# Side-chain changes in a nanobody designed against a DUF6894 protein

The starting design is a 118-residue nanobody that the model cannot place reliably on its target, a DUF6894 domain-containing protein from the Rhizobium/Agrobacterium group. All structures and binding effects described here are computed, and none is measured experimentally.

Target sequence: MPRYYFHVRDAEGLSVDFEGADFASDERACDEAKQAAKEMLAERILRDELLDGTMFEVFKSAGVLVAKIPLMSVMRFKLSISQRFDGRE

Starting nanobody: EVQLVESGGGLVQPGGSLRLSCAASGFTFSRAWMSWVRQAPGKGLEWIGRIDPGGSTDYNPSLQSLVTISRDNSKNTLYLQMNSLRAEDTATYYCARRFGFVLALAYWGQGTTVTVSS

Folding the sequences together gives this model.
């Protein structure tokens, strides 16, 4: 089975996964990363922590990028954008 | 507030054994993946292993013969058993919360120091 690495990127940089884990396919590795993203977001919300641009970067052996999964991409919501970015006239 | 408090460190003779503990609170420990990580003086972080909610473990191959990770979900406690300790095992040992196979370094303890010395 291929080995996958789940790096975490945020504003402070990249946290490298040195352990990795074996999955039968890219799809299964990405499903695991999406589940982890849901759990991490839920805990950040419950703890009133800042929601930022954190993402998982899923790699295969030999440094092959499989996916980038922003934590926010696993949420379902609608927002009015005009309330956030009209700092100008 | 996630809290992880490591204990059980100290001075031990070469060839000795030590059992470290990590008391966890602020999250559902019985559903959490956990890891042990260490940092020797002047070196980078070295992962030791991980354990899933059901007790299944995976170890750093270079340490596999020296360590055993276990958990007691009724006590919200993670354990690291270390045997046949050597001077090179002198380090600060940290427990960390994981989200499945994703290591989330923002949720780790203050560490407990193990010194292997005569």
């Amino acid at each position: 089975m291929p080995r996958y690495y789940f790096h975490v990127r945020d504003a402070e940089g990249l946290s490298v996964d040195f352990e990795g884990a074996d999955f039968a396919s890219d799809e299964r590795a990405c499903d695991e990363a999406k589940q982890a993203a849901k759990e991490m977001l839920a805990e950040r919300i419950l703890r009133d922590e800042l929601l930022d641009g954190t993402m998982f970067e899923v790699f295969k052996s030999a440094g092959v990028l499989v996916a980038k999964i922003p934590l926010m991409s696993v949420m379902r919501f609608k927002l009015s954008i005009s309330q956030r970015f009209d700092g100008r006239e | 507030e996630v809290q992880l408090v490591e204990s059980g460190g100290g001075l031990v003779q070469p060839g000795g054994s030590l059992r470290l503990s990590c008391a966890a609170s602020g999250f559902t420990f019985s559903r959490a993946w956990m890891s042990w990580v260490r940092q020797a003086p002047g070196k980078g972080l070295e992962w030791i292993g991980r354990i899933d909610p059901g007790g299944s473990t995976d170890y750093n191959p270079s340490l596999q013969s020296l360590v055993t990770i276990s958990r007691d979900n009724s006590k919200n406690t993670l354990y690291l058993q270390m045997n046949s300790l050597r001077a090179e095992d002198t380090a600060t040992y940290y427990c960390a919360r994981r989200f499945g196979f994703v290591l989330a370094l923002a949720y780790w303890g203050q560490g407990t120091t193990v010194t292997v010395s005569s």

Residues are numbered sequentially along each chain, without an antibody numbering scheme. All changes are in the nanobody, and each variant is compared with the parent sequence, the best design up to that point.

## Leu103Val

Leu103 lies in CDR3, the third binding loop, and has no assignable target contacts. With valine here, the nanobody is predicted to bind more weakly. The shorter, branched side chain leaves the placement uncertain, so no contact explains the loss.

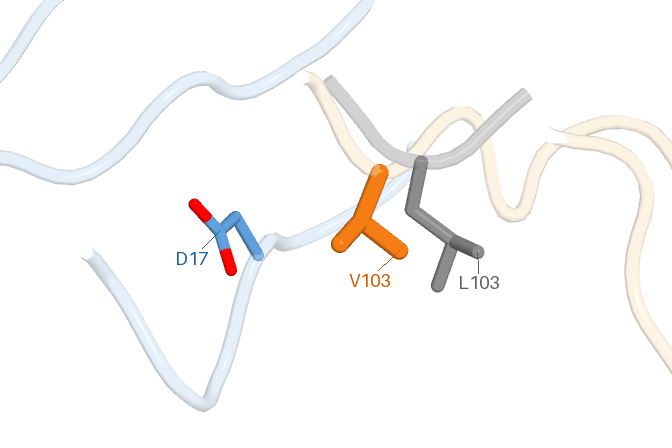
Leu103Val near target Asp17, with the old side chain in gray, the new one in orange and the target in blue. Here and below, any dashes link polar atoms that lie close in one sampled model; some don't hold up in repeat predictions, and the text doesn't count them.

## Phe101Tyr

This change adds a hydroxyl to CDR3 residue Phe101, which has no defined partner. Predicted binding is about the same, and the parent sequence stays. Tyr101 only grazes target Ala21 and Glu32, probably too lightly to anchor the loop.

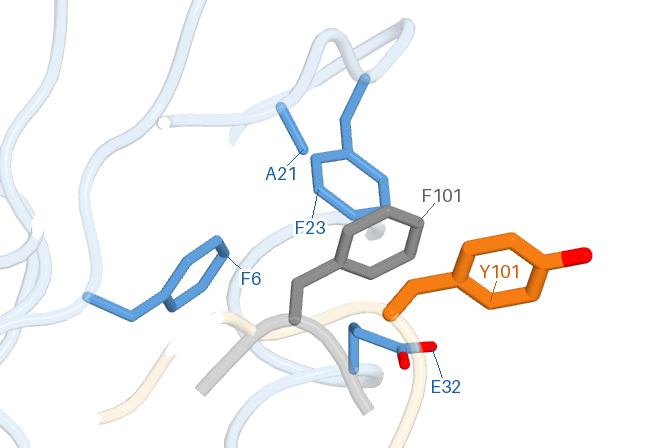
Phe101Tyr with target Phe6, Ala21, Phe23 and Glu32.

## Arg50Lys

Lysine replaces Arg50 in CDR2, whose contacts are likewise undefined. By the model, this variant is less likely to bind. Lysine keeps the charge but has fewer hydrogen-bond donors; without a dependable pose, the cause remains open.

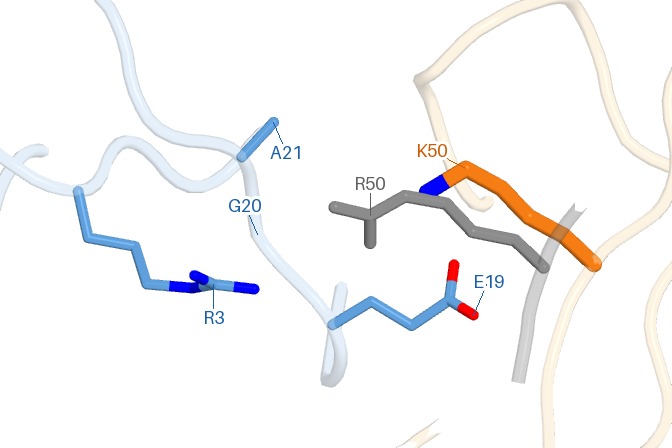
Arg50Lys with target Arg3, Glu19, Gly20 and Ala21.

## Arg97Lys/Arg98Tyr

Two arginines at the start of CDR3, neither with an established partner, become lysine and tyrosine. The pair is predicted to destabilize the complex. No clear pose emerges, although losing a positive charge may be unfavorable against a target rich in acidic residues.

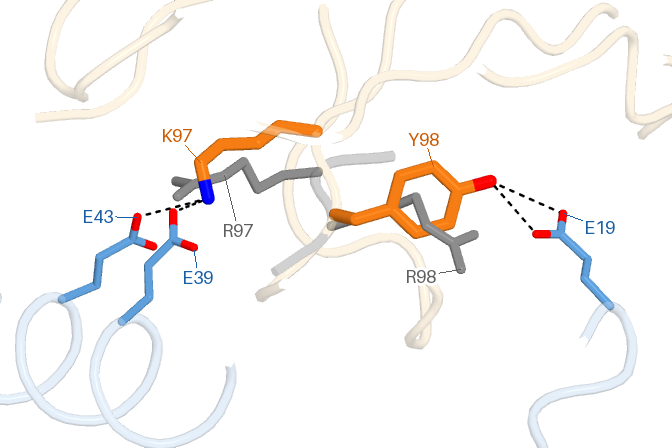
Arg97Lys/Arg98Tyr with target Glu19, Glu39 and Glu43.

## Arg50Ala/Phe99Val

Arg50 in CDR2 and Phe99 in CDR3, both without assigned contacts, give way to smaller aliphatic residues. Weaker binding is predicted. The nanobody remains unplaced, and the effects of removing the charge and the ring cannot be separated.

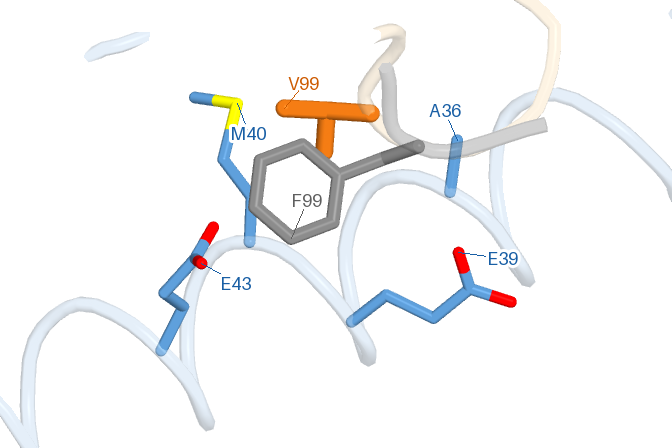
Phe99Val with target Ala36, Glu39, Met40 and Glu43.

## Phe99Tyr/Gly100Arg/Phe101Tyr/Ala104Ser

Four CDR3 positions with no defined contacts receive polar or charged groups. The variant is predicted to bind more tightly and becomes the parent sequence.

The loop now has a defined site. Tyr99 lies against target Ala36, Glu39, Met40 and Glu43, hydrogen-bonding to Glu43. Arg100 runs along the same target helix past Gln35 and Ala36, forming salt bridges with Glu32 and Glu39. Tyr101 meets target Ala21, Phe23 and Glu32, with a backbone hydrogen bond to the last. Ser104 bonds to the backbone of target Phe6 and touches Val8. Complementing the acidic helix plausibly helps, but no single change can take the credit.

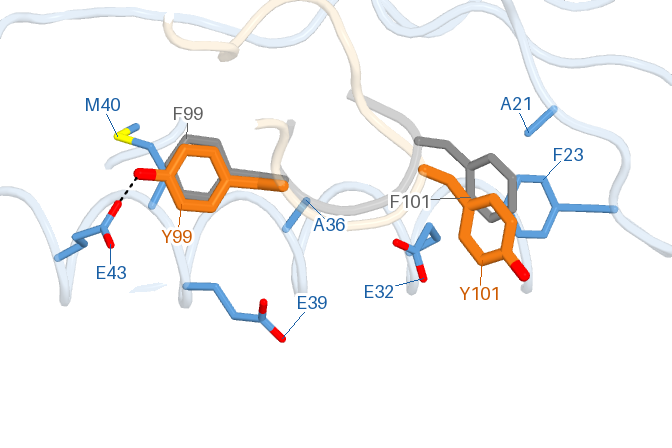
Phe99Tyr and Phe101Tyr with target Ala21, Phe23, Glu32, Ala36, Glu39, Met40 and Glu43.

## Asp58Glu/Arg97Ser

Asp58 in CDR2 forms a salt bridge with target Arg3, and Arg97 forms one with target Glu43. Changing them to glutamate and serine is predicted to destabilize the complex. Glu58 sits near the like charge of target Asp22, Ser97 has no lasting contact, and nanobody Tyr107 loses its hydrogen bond to target Glu49. Poorer charge pairing is the likely cause.

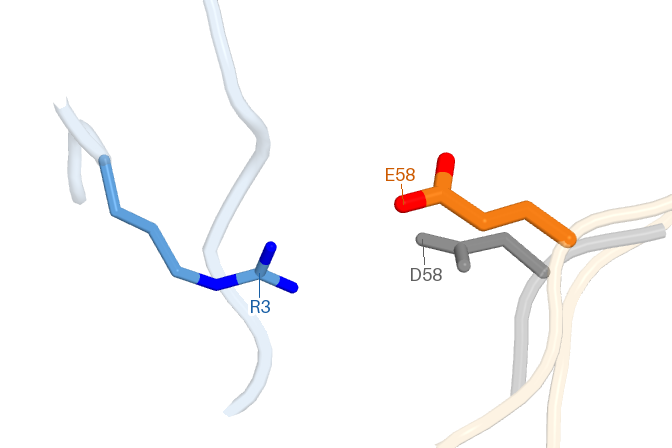
Asp58Glu with target Arg3.

## Ser35Asn/Tyr99Phe/Arg100Leu/Ser104Leu

This variant enlarges CDR1 residue Ser35, which hydrogen-bonds to target Glu19. It also makes Tyr99, Arg100 and Ser104 nonpolar, where they engage the target's helix glutamates and Phe6 backbone. The model finds it far less likely to bind. The defined pose disappears, possibly because several polar anchors are removed together.

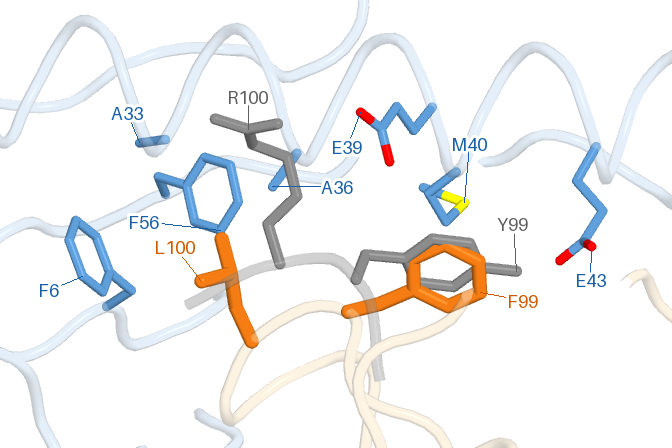
Arg100Leu and Tyr99Phe laid onto the earlier design's pose, with target Phe6, Ala33, Ala36, Glu39, Met40, Glu43 and Phe56.

## Ser104Arg

Arginine replaces Ser104, which contacts target Val8 and the Phe6 backbone. Predicted binding is essentially unchanged, so serine is retained. Arg104 gains a salt bridge with target Asp10 but approaches target Arg44, while nanobody Leu105 shifts from target Val8, Met40 and Phe56 to Phe18. The gains and losses appear to cancel.

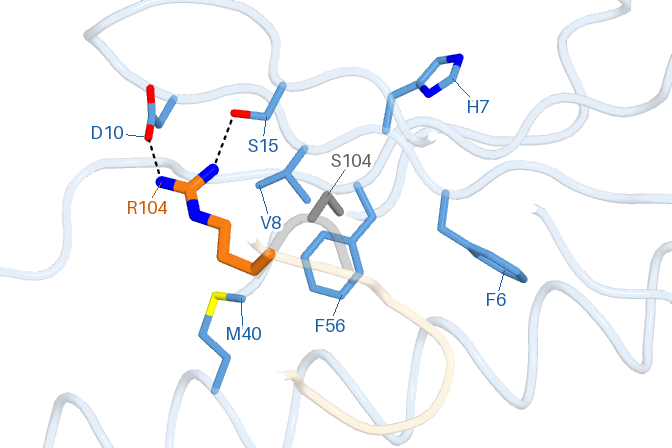
Ser104Arg with target Phe6, His7, Val8, Asp10, Ser15, Met40 and Phe56.

## Leu103Ile/Leu105Ala

In CDR3, Leu103 rests on target Phe18 and Glu19, and Leu105 on target Val8, Met40 and Phe56. Isoleucine and alanine at these positions are predicted to stabilize the complex, and both are carried forward.

Ile103 keeps its partners and adds target Asp17, whereas Ala105 touches only Met40. Nanobody Arg50 loses a hydrogen bond to the target Gly20 backbone but also escapes the like charge of target Arg3. Less bulk may let the loop settle better, although neither change is isolated.

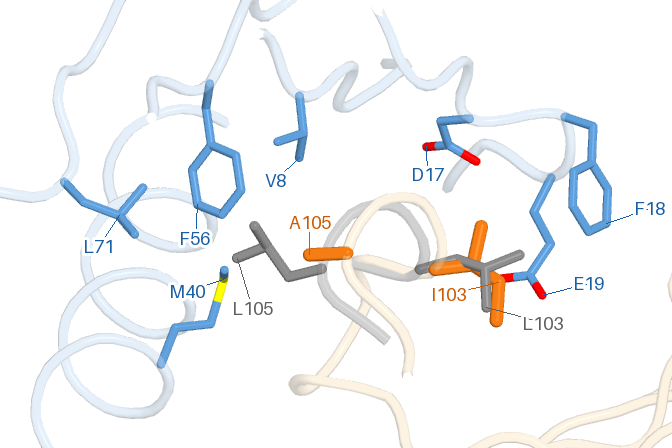
Leu103Ile/Leu105Ala with target Val8, Asp17, Phe18, Glu19, Met40, Phe56 and Leu71.

## Arg97Lys/Tyr99Phe

Arg97 and Tyr99 both engage target Glu43, through a salt bridge and a hydrogen bond respectively. With lysine and phenylalanine, the nanobody is about as likely to bind, by the model, and the parent sequence stands. Lys97 preserves the bridge, and Phe99 still covers target Glu39, Met40 and Glu43. The tyrosine hydroxyl therefore seems dispensable.

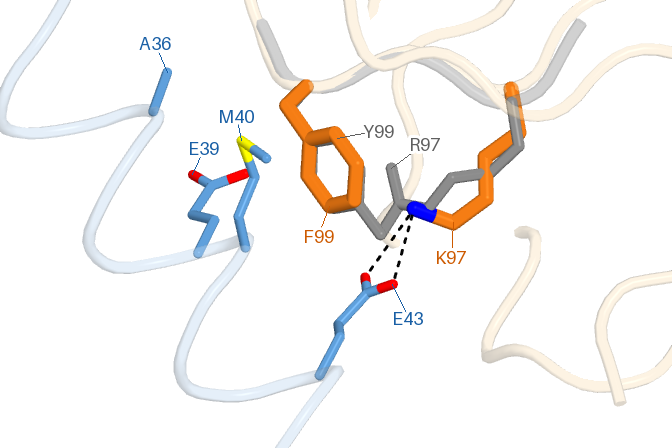
Arg97Lys/Tyr99Phe with target Ala36, Glu39, Met40 and Glu43.

## Arg98Phe/Ile103Leu/Ser104Leu/Tyr107Phe

Among these CDR3 residues, Arg98 pairs with target Glu19 and Ile103 lies along target Asp17 to Glu19. Ser104 and Tyr107 hydrogen-bond to the target's Phe6 backbone and Glu49, respectively. The variant is predicted to bind much more weakly. It has no reliable placement, perhaps because its nonpolar side chains cannot replace the salt bridge and hydrogen bonds.

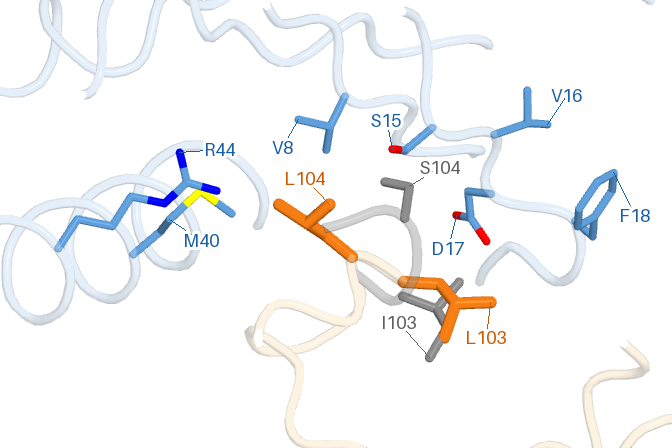
Ile103Leu and Ser104Leu with target Val8, Ser15, Val16, Asp17, Phe18, Met40 and Arg44.

## Tyr99Lys

Lysine takes the place of the ring that covers target Glu39, Met40 and Glu43. This single change is predicted to destabilize the complex severely, and the pose is lost. Although lysine complements the nearby glutamates in charge, its narrow, flexible chain probably cannot supply the broad packing surface that tyrosine and phenylalanine share.

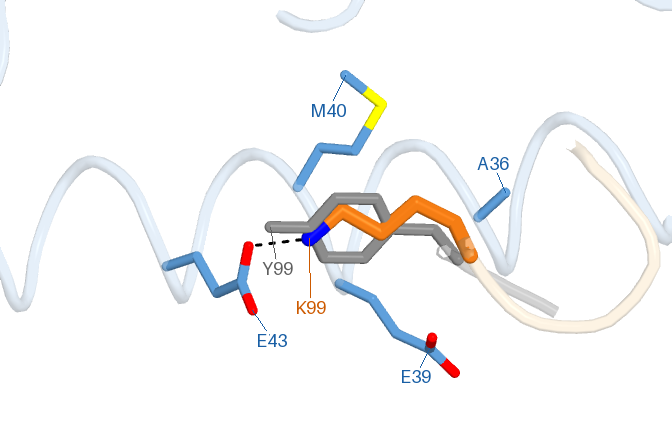
Tyr99Lys with target Ala36, Glu39, Met40 and Glu43.

## Tyr99Leu/Tyr101Phe/Val102Ile/Tyr107Glu

In the parent sequence, Tyr99 covers the target helix and Tyr101 meets target Ala21, Phe23 and Glu32. Val102 sits among target Phe6, Ala36 and Phe56, and Tyr107 bonds to target Glu49. Together, the four changes make binding less likely, by the model.

Phe101 retains the tyrosine's contacts. Leu99 turns toward target Ala36, Met40 and Phe56, Ile102 loses Ala36, and Glu107 finds no stable partner. Nanobody Ala105 also leaves target Met40. Disturbed packing along the helix may contribute to the loss.

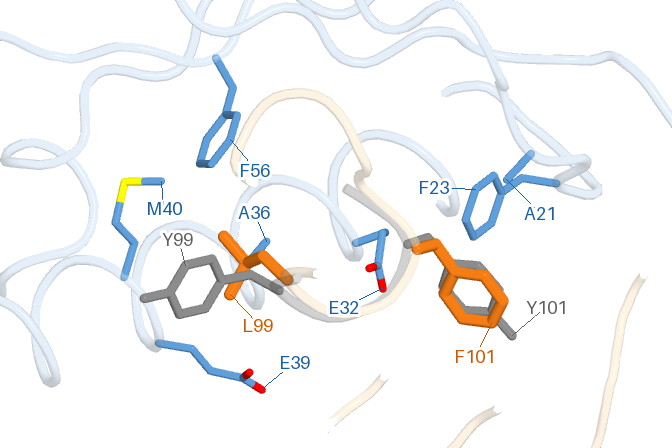
Tyr99Leu and Tyr101Phe with target Ala21, Phe23, Glu32, Ala36, Glu39, Met40 and Phe56.

## Arg31Asn

Arg31 in CDR1 makes no persistent contact with the target. Asparagine leaves predicted binding about level and is not adopted. It also lacks a partner, which suggests that positive charge adds little away from the interface.

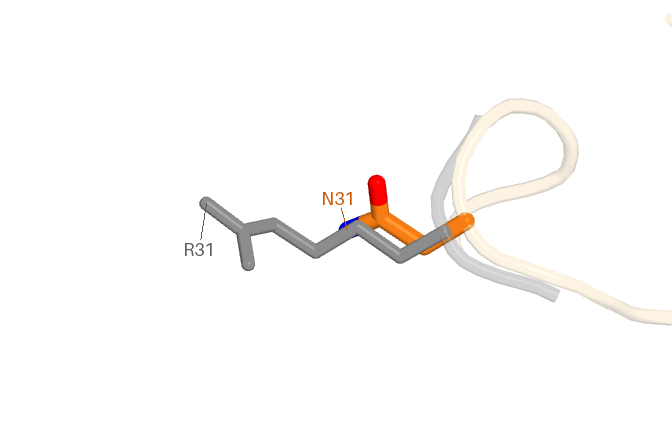
Arg31Asn, with no target residue near enough to draw.

## Thr57Ile

Thr57 in CDR2, also without a steady target contact, becomes isoleucine. Tighter binding is predicted, and the change enters the parent sequence. Ile57 makes no steady contact either, so the interface does not explain the gain; an indirect effect on loop shape is possible.

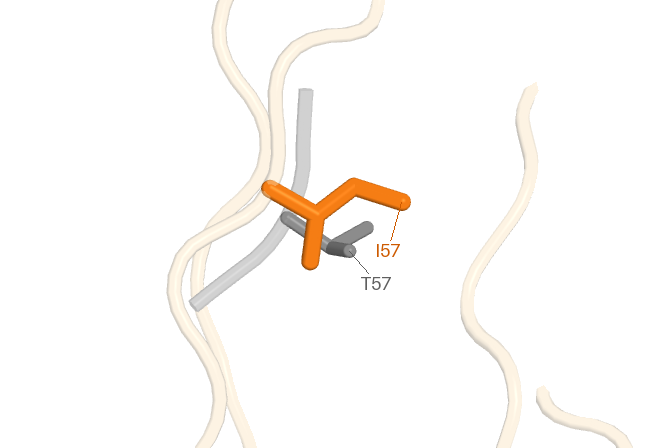
Thr57Ile, with no target residue within drawing range.

## Tyr101Pro/Ser104Ala

Proline replaces Tyr101, which touches target Ala21 and Phe23 and makes a backbone hydrogen bond to Glu32. Alanine replaces Ser104, which contacts target Phe6, Val8, Ser15 and Asp17. The pair is predicted to destabilize the complex strongly.

Pro101 merely brushes target Ala21 and Glu32, and nanobody Val102 loses target Ala36. Ala104 still bonds to target Phe6, backbone to backbone. Proline is thus the likelier cause, since it lacks both an aromatic ring and a backbone NH, but the variant does not isolate it.

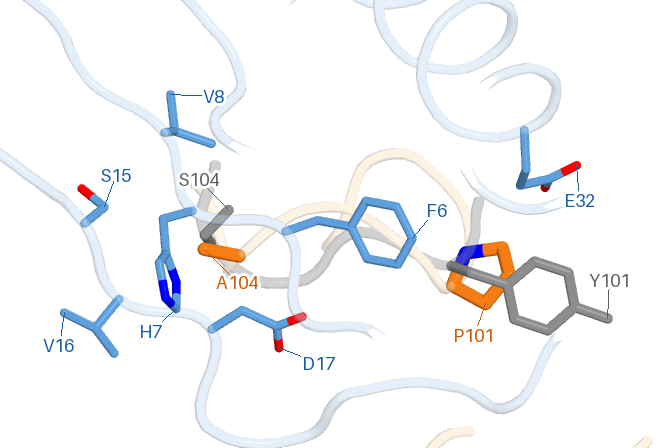
Tyr101Pro/Ser104Ala with target Phe6, His7, Val8, Ser15, Val16, Asp17 and Glu32.

## Tyr99Arg/Ala105Asp

Tyr99 and Ala105 both touch target Met40, and the tyrosine also bonds to target Glu43. With both positions charged, the nanobody is predicted to bind far more weakly.

Arg99 forms a salt bridge with Glu43, but nanobody Arg97 loses its own, and Asp105 brings a like charge close to that glutamate. New contacts with target Phe18 and Glu19 come with nanobody Arg50 nearing target Arg3. Repulsion and the cost of placing charges against nonpolar Met40 probably outweigh the gains.

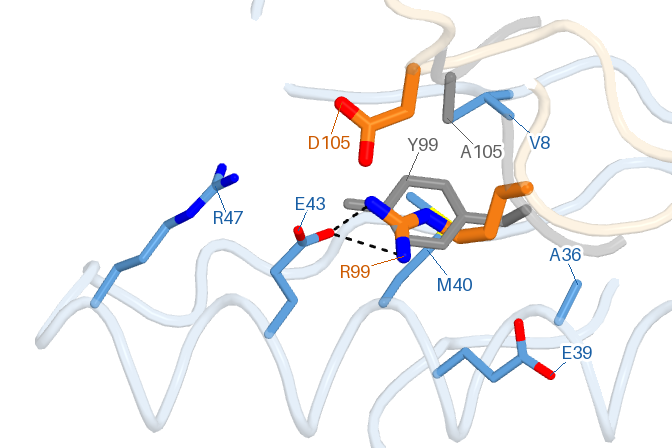
Tyr99Arg/Ala105Asp with target Val8, Ala36, Glu39, Met40, Glu43 and Arg47.

## The resulting design and the target's preferences

The best design carries Thr57Ile/Phe99Tyr/Gly100Arg/Phe101Tyr/Leu103Ile/Ala104Ser/Leu105Ala. By the model, it is far more likely to bind than the starting design, although confidence in its interface is only moderate.

Final nanobody: EVQLVESGGGLVQPGGSLRLSCAASGFTFSRAWMSWVRQAPGKGLEWIGRIDPGGSIDYNPSLQSLVTISRDNSKNTLYLQMNSLRAEDTATYYCARRYRYVISAAYWGQGTTVTVSS

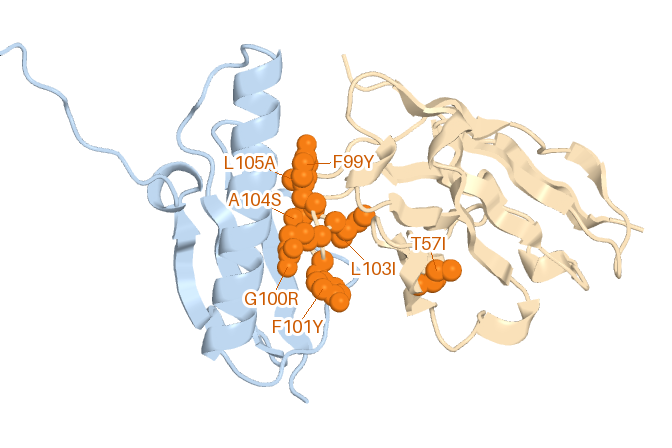
The final complex, with the target in pale blue, the nanobody in pale orange and side chains that differ from the start as orange spheres.

The predictions favor a CDR3 that combines nonpolar packing with well-placed positive charges. Nanobody Arg100 pairs with target Glu32 and Glu39, while nanobody Arg50 and Arg98 pair with target Glu19. Position 97 reaches target Glu43 with either arginine or lysine.

For packing, the model prefers an aromatic ring at nanobody position 99, over target Met40, and another at 101, beside target Ala21 and Phe23. Nanobody Val102 fits against target Phe6, Ala36 and Phe56, and Ile103 with a small Ala105 is favored over two leucines. Serine at 104 bonds to the target backbone, though arginine is tolerated. Framework Val37, Leu45 and Trp108 surround target Phe18, and nanobody Tyr107 bonds to target Arg47 in the final model. Nanobody Ile57 is favored for reasons the contacts do not reveal.

The predictions argue against lysine at 99, even beside acidic target residues. With less certainty, because the changes come in combinations, they also disfavor proline at 101, an acid at 105, and uncharged replacements for the arginines at 97, 98 and 100.